Nanobody substitutions against a DUF4258 domain-containing protein

A valine in a strand of the target, paired backbone to backbone with the starting nanobody, lay at the heart of the site. The target was a DUF4258 domain-containing protein from Aquificae, possibly a single domain of it. All structures and effects on binding were computed estimates, and none was tested by experiment.

Target sequence: MSYNSCELSNHFWLKWEERKKFMLKKGITPETIKKFALNPDIVLPDDVYPSRAWHIKRISGRCLKIVVEPSGDKLIVITAYFDRTLKRKGLCG

Starting nanobody: DVQLQASGGGSVQAGGSLRLSCVASQNISSLNAMGWYRQVPGSQRERVALIAGSFIDYAGSVEGRFTISRDNAKNSIYLQMNNLKPEDSAVYYCRALNFGSYWGQGTQVTVSS

Modelled complex:
């Protein structure tokens, strides 16, 4: 089974206002985040919330970490950002 | 809808070794994480080891003593536990990510001093 759709949470939009200049400069839009959430390069568990996972997309030597939570057949994006720890661990290509 | 079956627990003296196995009921992409967690009564489950593709991560308390491995052809992960200590005593659970999060039943590891 795969998720057929993806939604961006209220928390995502709150954090987007802080991050959008950097994200848009890198060519990352809310729509590309939804696409990447549905087609990640690697899937890791969330450290704190068992119902969540990290959908990781490798972009130009960086890791875009998209924190997601399933809700029925939809995937809810909680937040998204470039993760420096994953880069230091060599996940980002 | 993934079923996980963990095995290999038991009792052992300090300094001994055990090997845990976990078999998934269906194929899971190697890019999706599988891992081992452990829980002592009254505490939260803690992550012991994680594997996803070539990425492997260990809790600091077990690094150098425990080795996680994955055999995708057998839908399985393993945890080789060497130089066991009494503080490693816990119920060990396997976990897989596959359109959600799935847990196996626990297997008890008991290390006597």
């Amino acid at each position: 089974m795969s998720y057929n759709s993806c939604e961006l949470s209220n928390h995502f939009w709150l954090k987007w206002e802080e991050r959008k200049k950097f994200m848009l400069k890198k060519g990352i839009t809310p729509e590309t985040i939804k696409k990447f959430a549905l087609n990640p390069d690697i899937v890791l568990p969330d450290d704190v919330y068992p119902s969540r996972a990290w959908h990781i997309k490798r972009i130009s030597g960086r890791c875009l970490k998209i924190v997601v939570e399933p809700s029925g057949d939809k995937l809810i994006v909680i937040t998204a950002y470039f993760d420096r720890t994953l880069k230091r661990k060599g996940l980002c290509g | 809808d993934v079923q996980l079956q963990a095995s290999g627990g038991g009792s052992v003296q300090a300094g001994g070794s055990l090997r845990l196995s976990c078999v998934a009921s269906q194929n899971i992409s190697s890019l999706n994480a599988m891992g081992w967690y452990r829980q002592v009564p009254g505490s939260q489950r803690e992550r012991v080891a994680l594997i996803a593709g070539s990425f492997i991560d260990y809790a600091g308390s077990v690094e150098g003593r425990f080795t996680i491995s994955r055999d995708n052809a057998k839908n399985s992960i393993y945890l080789q536990m060497n130089n066991l200590k009494p503080e490693d005593s816990a119920v060990y659970y396997c976990r897989a990510l596959n359109f959600g999060s799935y847990w196996g039943q626990g297997t008890q590891v008991t290390v006597s001093s």

Residues were numbered sequentially along each chain, not by an antibody scheme. The valine, Val43, belonged to a strand running from Asp41 to Pro45, which met all three of the binder's CDR loops. Around it lay the target's N-terminus, a loop bearing Asp46, Asp47 and Pro50, and a patch formed by Lys89 and Leu91. Each mutant was made from the running best and compared with it.

Mutant 1 had valine in place of Ala33 in CDR1 and leucine in place of Ala52 in CDR2. Ala33 had made a backbone hydrogen bond with the target's Val43 and rested on Leu44, while Ala52 had touched Ile42. The predicted effect was strongly negative, and the start remained the running best. No reliable binding pose emerged. One or both larger side chains may have crowded the strand.

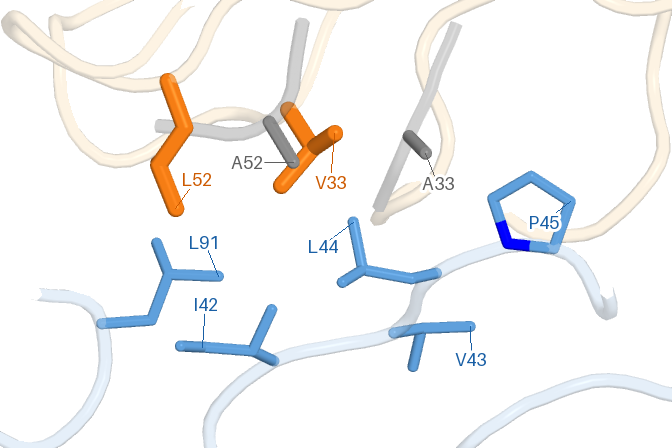
Valine for Ala33 and leucine for Ala52 near target residues Ile42 to Pro45, with old side chains gray, new ones orange and the target's residues blue. In every panel, a dashed line is a polar contact in that particular model; a bond that most other predictions lack is treated as absent in the text.

Mutant 2 carried serine in place of Asn32 in CDR1 and asparagine in place of Arg95 in CDR3. Asn32 had leaned on the target's Val43, and Arg95 had hydrogen-bonded to the backbone of Pro50. This was a much poorer predicted binder and was dropped. The model could not place it confidently. Both side chains were shorter and perhaps fell short of their partners, but their effects could not be separated.

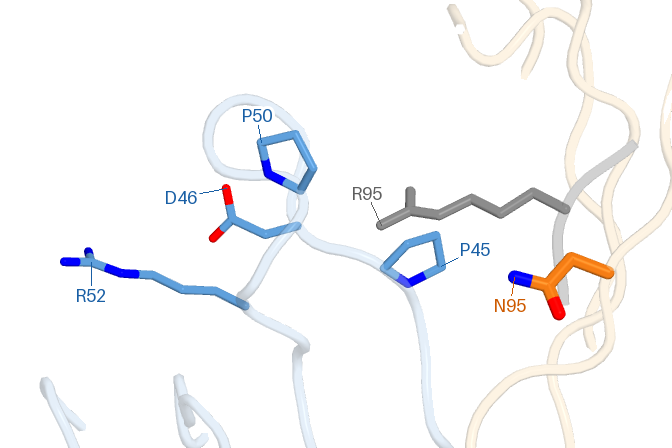
Asparagine for Arg95, with the target's Pro45, Asp46, Pro50 and Arg52.

Mutant 3 put tryptophan in place of Phe55 in CDR2 and phenylalanine in place of Leu97 in CDR3. Phe55 had covered the target's Leu44, Lys89 and Leu91, and Leu97 had lain across Val43, Leu44 and Pro45. Predicted binding was about unchanged, so neither substitution was kept. Trp55 retained the old contacts and added a hydrogen bond to the Lys89 backbone, whereas Phe97 reached only Pro45. The binder's Phe99 traded target Met1 and Ser2 for Ala53, Val68 and Pro70. Gains and losses may have cancelled.

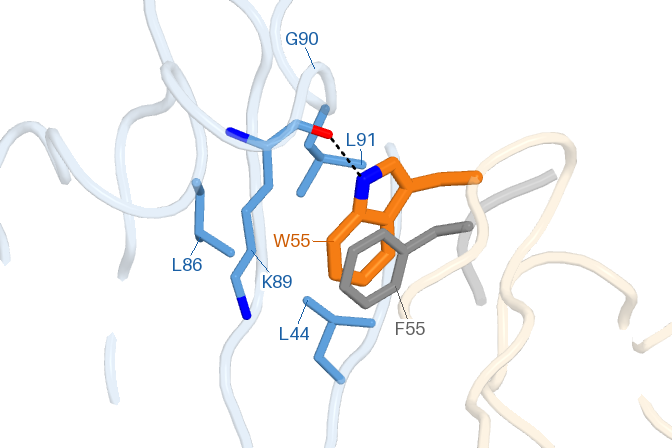
Tryptophan for Phe55, with the target's Leu44, Lys89 and Leu91.

Mutant 4 had only lysine in place of Arg95, the CDR3 residue bonded to the target's Pro50 backbone. The substitution was predicted to weaken binding greatly and was discarded. No dependable pose was found. Positive charge alone was evidently not enough here, perhaps because lysine lacks the reach and hydrogen-bonding geometry of arginine.

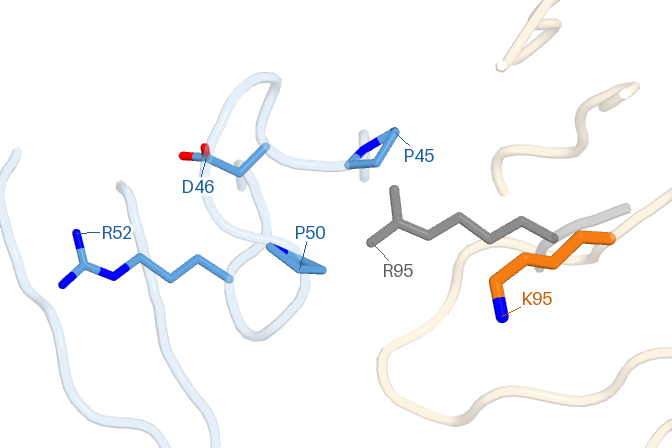
Lysine for Arg95, with the target's Pro45, Asp46, Pro50 and Arg52.

Mutant 5 combined isoleucine in place of Leu31 in CDR1 with glutamate in place of Leu97 in CDR3. Leu31 had paired with the target's Val43 backbone, and Leu97 had covered Val43 through Pro45. The mutant was predicted to bind worse and was set aside. Ile31 had no lasting contact, Glu97 touched only Val43, and Ala33 lost its backbone bond. In the framework, Arg47 gave up its salt bridge to target Asp47, although it and Tyr37 found backbone bonds nearby. A charge on the nonpolar strand, or a branch close to the CDR1 backbone, could have disturbed the pairing.

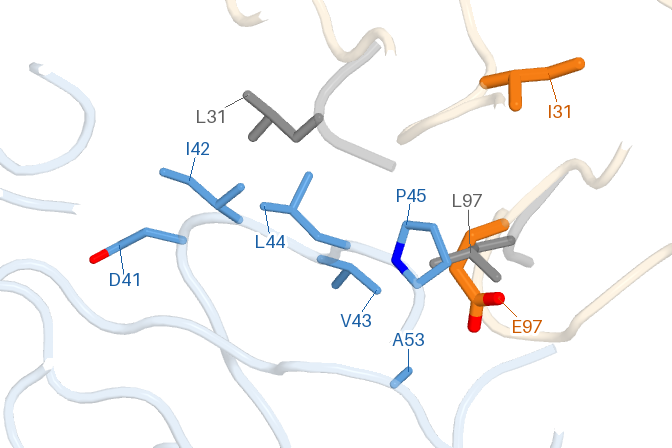
Glutamate for Leu97 and isoleucine for Leu31, along target residues Asp41 to Pro45.

Mutant 6 introduced serine in place of Asn98, a CDR3 residue with no consistent target contact. The predicted effect was positive, and this became the running best. Ser98 also made no lasting contact, so the contacts did not explain the gain. An effect on the loop's shape was one possibility.

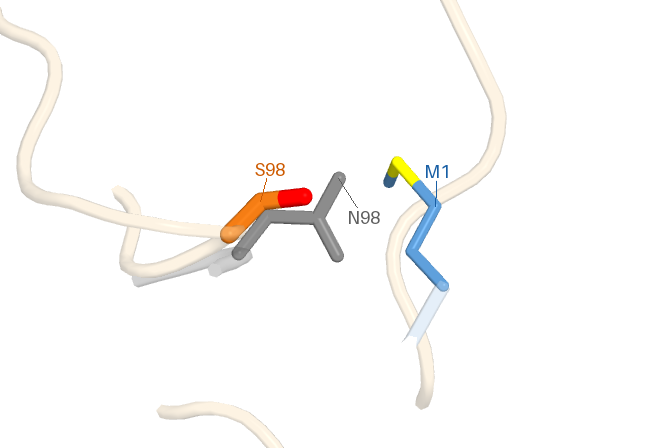
Serine for Asn98, with the target's Met1.

Mutant 7 had glutamine in place of Leu31 in CDR1. In the running best, this leucine had touched the target's Asp41 and bonded to Val43 through its backbone. The mutant was a better predicted binder, and Gln31 was carried forward with Ser98. The backbone bond survived, and the side chain now rested on Ile42. A flexible polar residue may have suited this end of the strand, near the acidic Asp41, better than leucine.

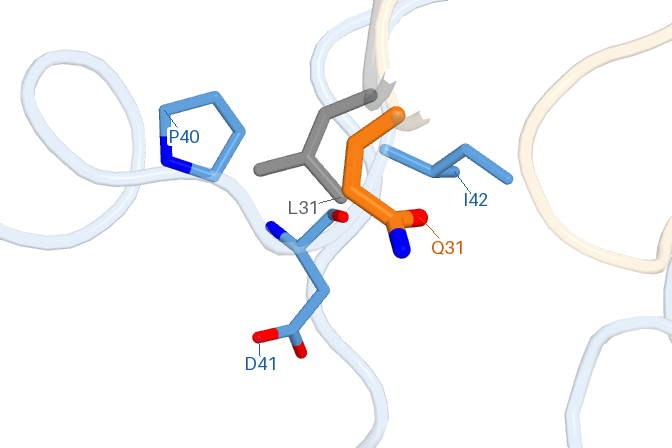
Glutamine for Leu31, with the target's Pro40, Asp41 and Ile42.

Mutant 8 carried asparagine in place of Phe99 and lysine in place of Ser101, both in CDR3. Phe99 had lain against the target's Met1, Ser2 and Tyr3, while Ser101 had no regular partner. The pair was predicted to weaken binding and was not retained. Neither new residue held on to the target. Losing the N-terminal contact with nothing in return may have contributed, though the lysine could also have been responsible.

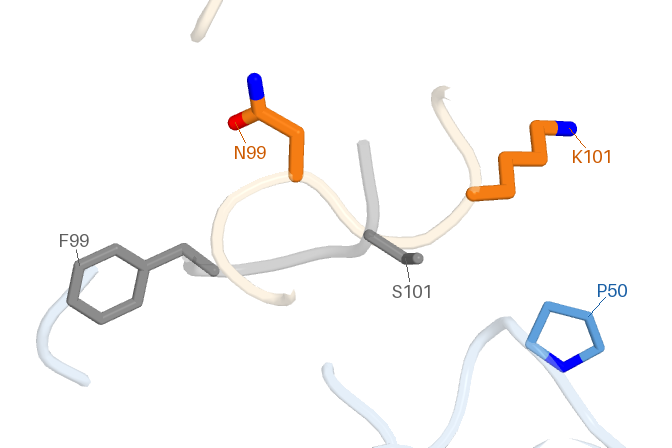
Asparagine for Phe99 and lysine for Ser101 near the target's Pro50, with the old binder laid onto the new pose.

Mutant 9 tested lysine in place of Ser101 alone, where the serine had made no lasting contact. It was predicted to bind far worse, leaving the running best unchanged. Lys101 found no partner. The binder's Arg95, which in the running best had formed a salt bridge with target Asp47, lost that bridge. Tyr37 also lost its packing against Asp47, and Phe99 left Met1. A second positive charge near Arg95 may have unsettled this region.

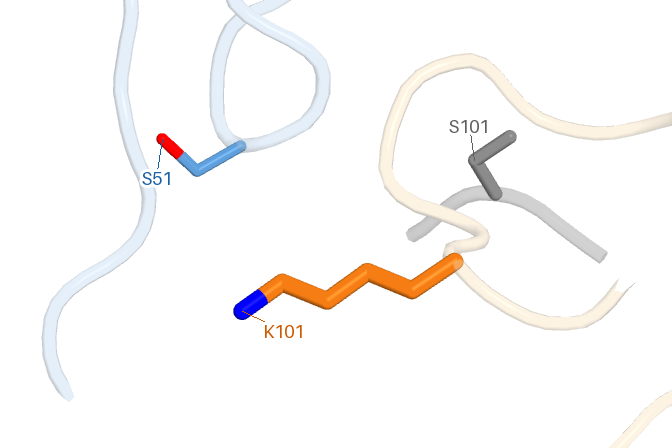
Lysine for Ser101 near the target's Ser51, with the old binder laid onto the new pose.

Mutant 10 had phenylalanine in place of Leu50 and leucine in place of Phe55, both in CDR2. Leu50 had sat on the target's Pro45, and Phe55 on Leu44, Lys89 and Leu91. The predicted effect was strongly negative, and both were dropped. The new residues kept the same partners, but the nanobody moved. Gln31 exchanged its Val43 backbone bond for a hydrogen bond to target Arg58, and Tyr37 lost Asp47. New contacts from binder Asn32 to the Val43 backbone and from binder Arg47 to Pro45 apparently did not compensate. Redistributing the bulk in CDR2 probably spoiled the fit.

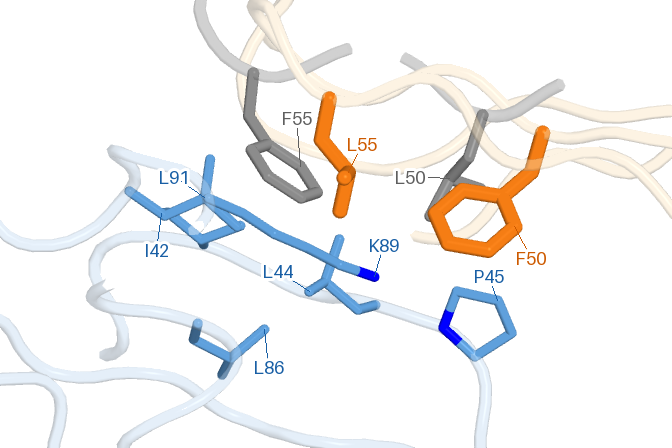
Leucine for Phe55 and phenylalanine for Leu50, with the target's Leu44, Pro45, Lys89 and Leu91.

Mutant 11 put leucine in place of Asn32 in CDR1 and glycine in place of Phe99 in CDR3. Asn32 had touched the target's Val43, and Phe99 its N-terminal residues. The predicted effect was roughly neutral, and the running best stood. Leu32 still lay on Val43, Gly99 hydrogen-bonded through its backbone to Tyr3, and Gln31 gained a bond to the target's Pro40 backbone. The aromatic ring thus seemed dispensable in this combination, possibly because the new contacts made up for it.

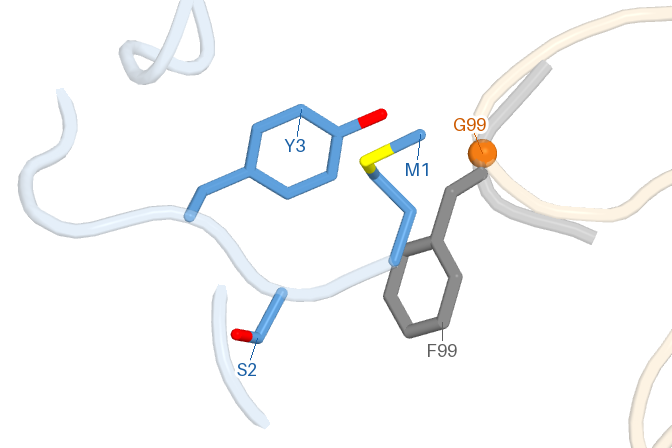
Glycine for Phe99, with the target's Met1, Ser2 and Tyr3.

Mutant 12 carried valine in place of Leu50 and methionine in place of Phe55. These CDR2 residues had covered the target's Pro45 and its Leu44, Lys89 and Leu91 patch, respectively. It was a far poorer predicted binder and was discarded. Its position on the target was too uncertain to assign contacts. A shorter side chain and a more flexible one may together have left the surface poorly filled.

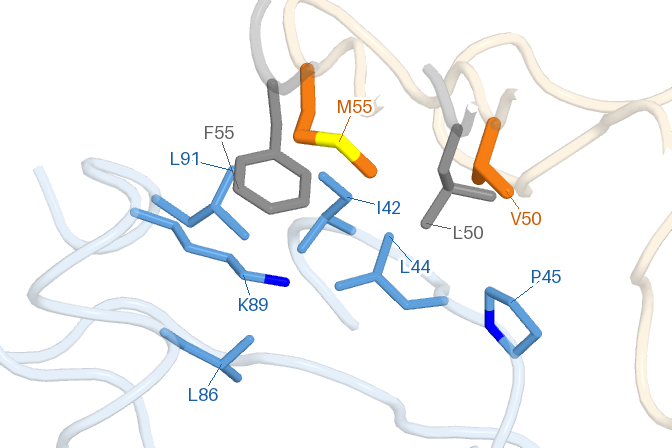
Methionine for Phe55 and valine for Leu50, with the target's Leu44, Pro45, Lys89 and Leu91.

Mutant 13 had glutamine in place of Asp57, the CDR2 residue that had lain against the target's Lys89 and formed a salt bridge with it. The substitution was predicted to weaken binding and was not kept. Gln57 only grazed Lys89, and the binder's Tyr37 and Arg95 both lost hold of target Asp47. The charge pair probably helped seat the nanobody as a whole.

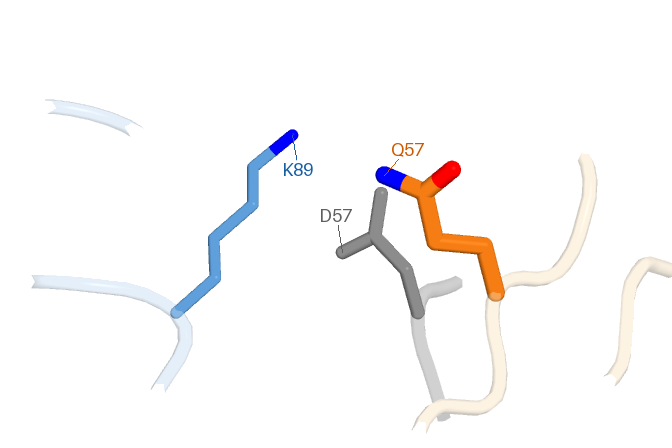
Glutamine for Asp57, with the target's Lys89.

Mutant 14 tried threonine in place of Asp57, the same salt-bridge partner of target Lys89. It was predicted to bind much worse, so the aspartate stayed. Thr57 made no lasting contact, and Tyr37 no longer packed against target Asp47. Threonine was neutral like glutamine but shorter, which may explain the larger loss.

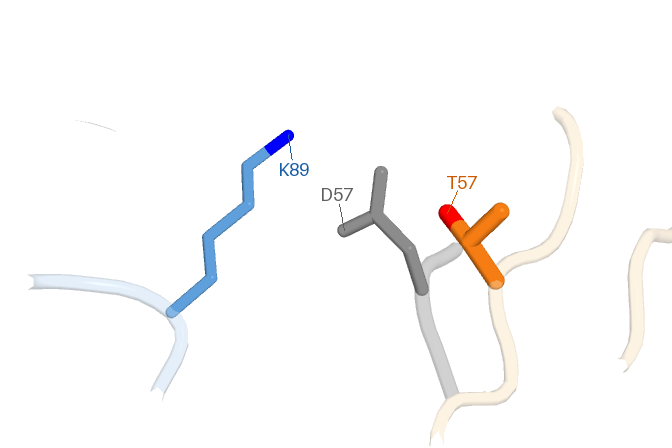
Threonine for Asp57, with the target's Lys89.

Mutant 15 combined leucine in place of Arg95 with lysine in place of Ser101 in CDR3. Arg95 had formed a salt bridge with the target's Asp47, and Ser101 had been free of steady contacts. The pair was predicted to strengthen binding, and this became the running best. Leu95 settled on Pro45, Lys101 hydrogen-bonded to the target backbone at Asp46 and Pro50, and the binder's Arg47 gained a bond to the Pro45 backbone. Since Lys101 had been unfavorable alongside Arg95, removing the arginine may have freed this loop for the lysine. Leucine also offered a nonpolar surface to the proline, unlike the earlier asparagine and lysine at 95, but it was never tested alone.

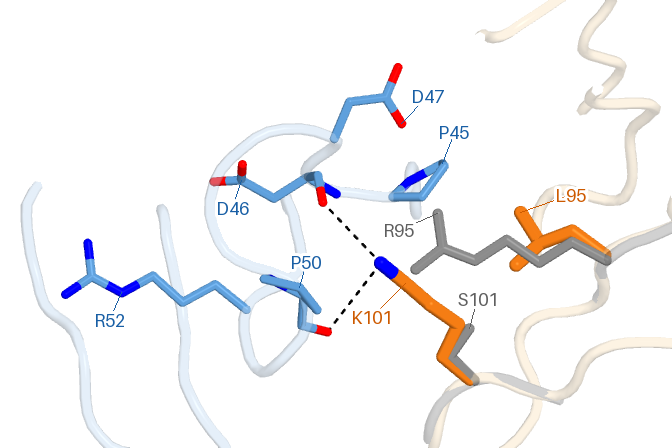
Leucine for Arg95 and lysine for Ser101, with the target's Pro45, Asp46, Asp47 and Pro50.

Mutant 16 had valine in place of Phe55, the CDR2 ring on the target's Leu44, Lys89 and Leu91. The predicted effect was negative, and phenylalanine was retained. Val55 touched Ile42 and Leu91 but missed Leu44 and Lys89. It was probably too small to span the patch.

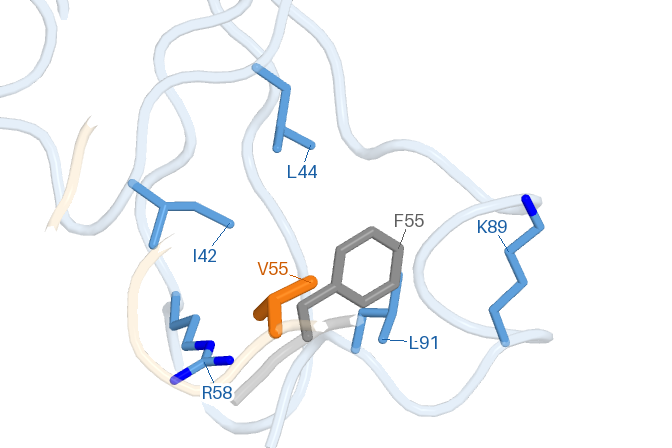
Valine for Phe55, with the target's Ile42, Leu44, Lys89 and Leu91.

The overall best design was mutant 15, a far better predicted binder than the start, with a confidently modeled interface. It carried glutamine in place of Leu31, leucine in place of Arg95, serine in place of Asn98 and lysine in place of Ser101.

Final nanobody: DVQLQASGGGSVQAGGSLRLSCVASQNISSQNAMGWYRQVPGSQRERVALIAGSFIDYAGSVEGRFTISRDNAKNSIYLQMNNLKPEDSAVYYCLALSFGKYWGQGTQVTVSS

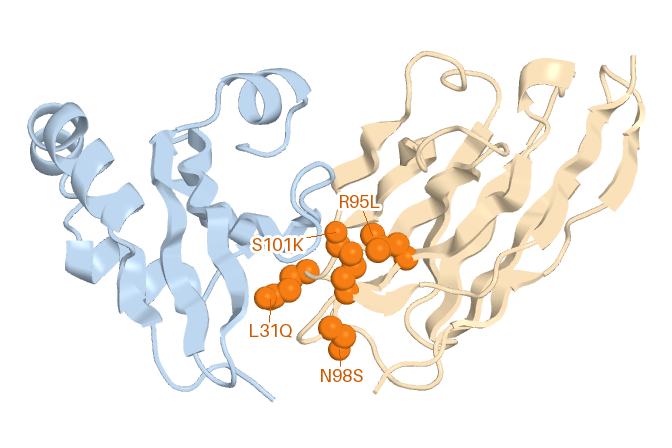
The whole final complex, with the target pale blue, the binder pale orange and the side chains that differ from the start as orange spheres.

The predictions favored a binder that paired with the target's Val43 through the backbone at positions 31 and 33, with glutamine preferred over leucine at 31. They favored close nonpolar cover of the strand, with small alanines at 33 and 52, Leu97 across Val43 to Pro45, and Leu50 and Leu95 on Pro45. Position 55 appeared to need an aromatic ring over target Leu44, Lys89 and Leu91, and position 57 a negative charge facing Lys89.

At the target's acidic loop, the favored arrangement had the binder's Tyr37 and Arg47 holding Asp47 and Lys101 bonding to the backbone, with that lysine favored only in company with Leu95. Serine was preferred at 98 for no clear reason, while 32 and 99 seemed more adaptable. The predictions argued against a neutral residue at 57, a small one at 55, lysine at 95, and Lys101 together with Arg95. On weaker evidence from paired substitutions, they also argued against enlarging the alanines, resizing Leu50 or placing an acid at 97.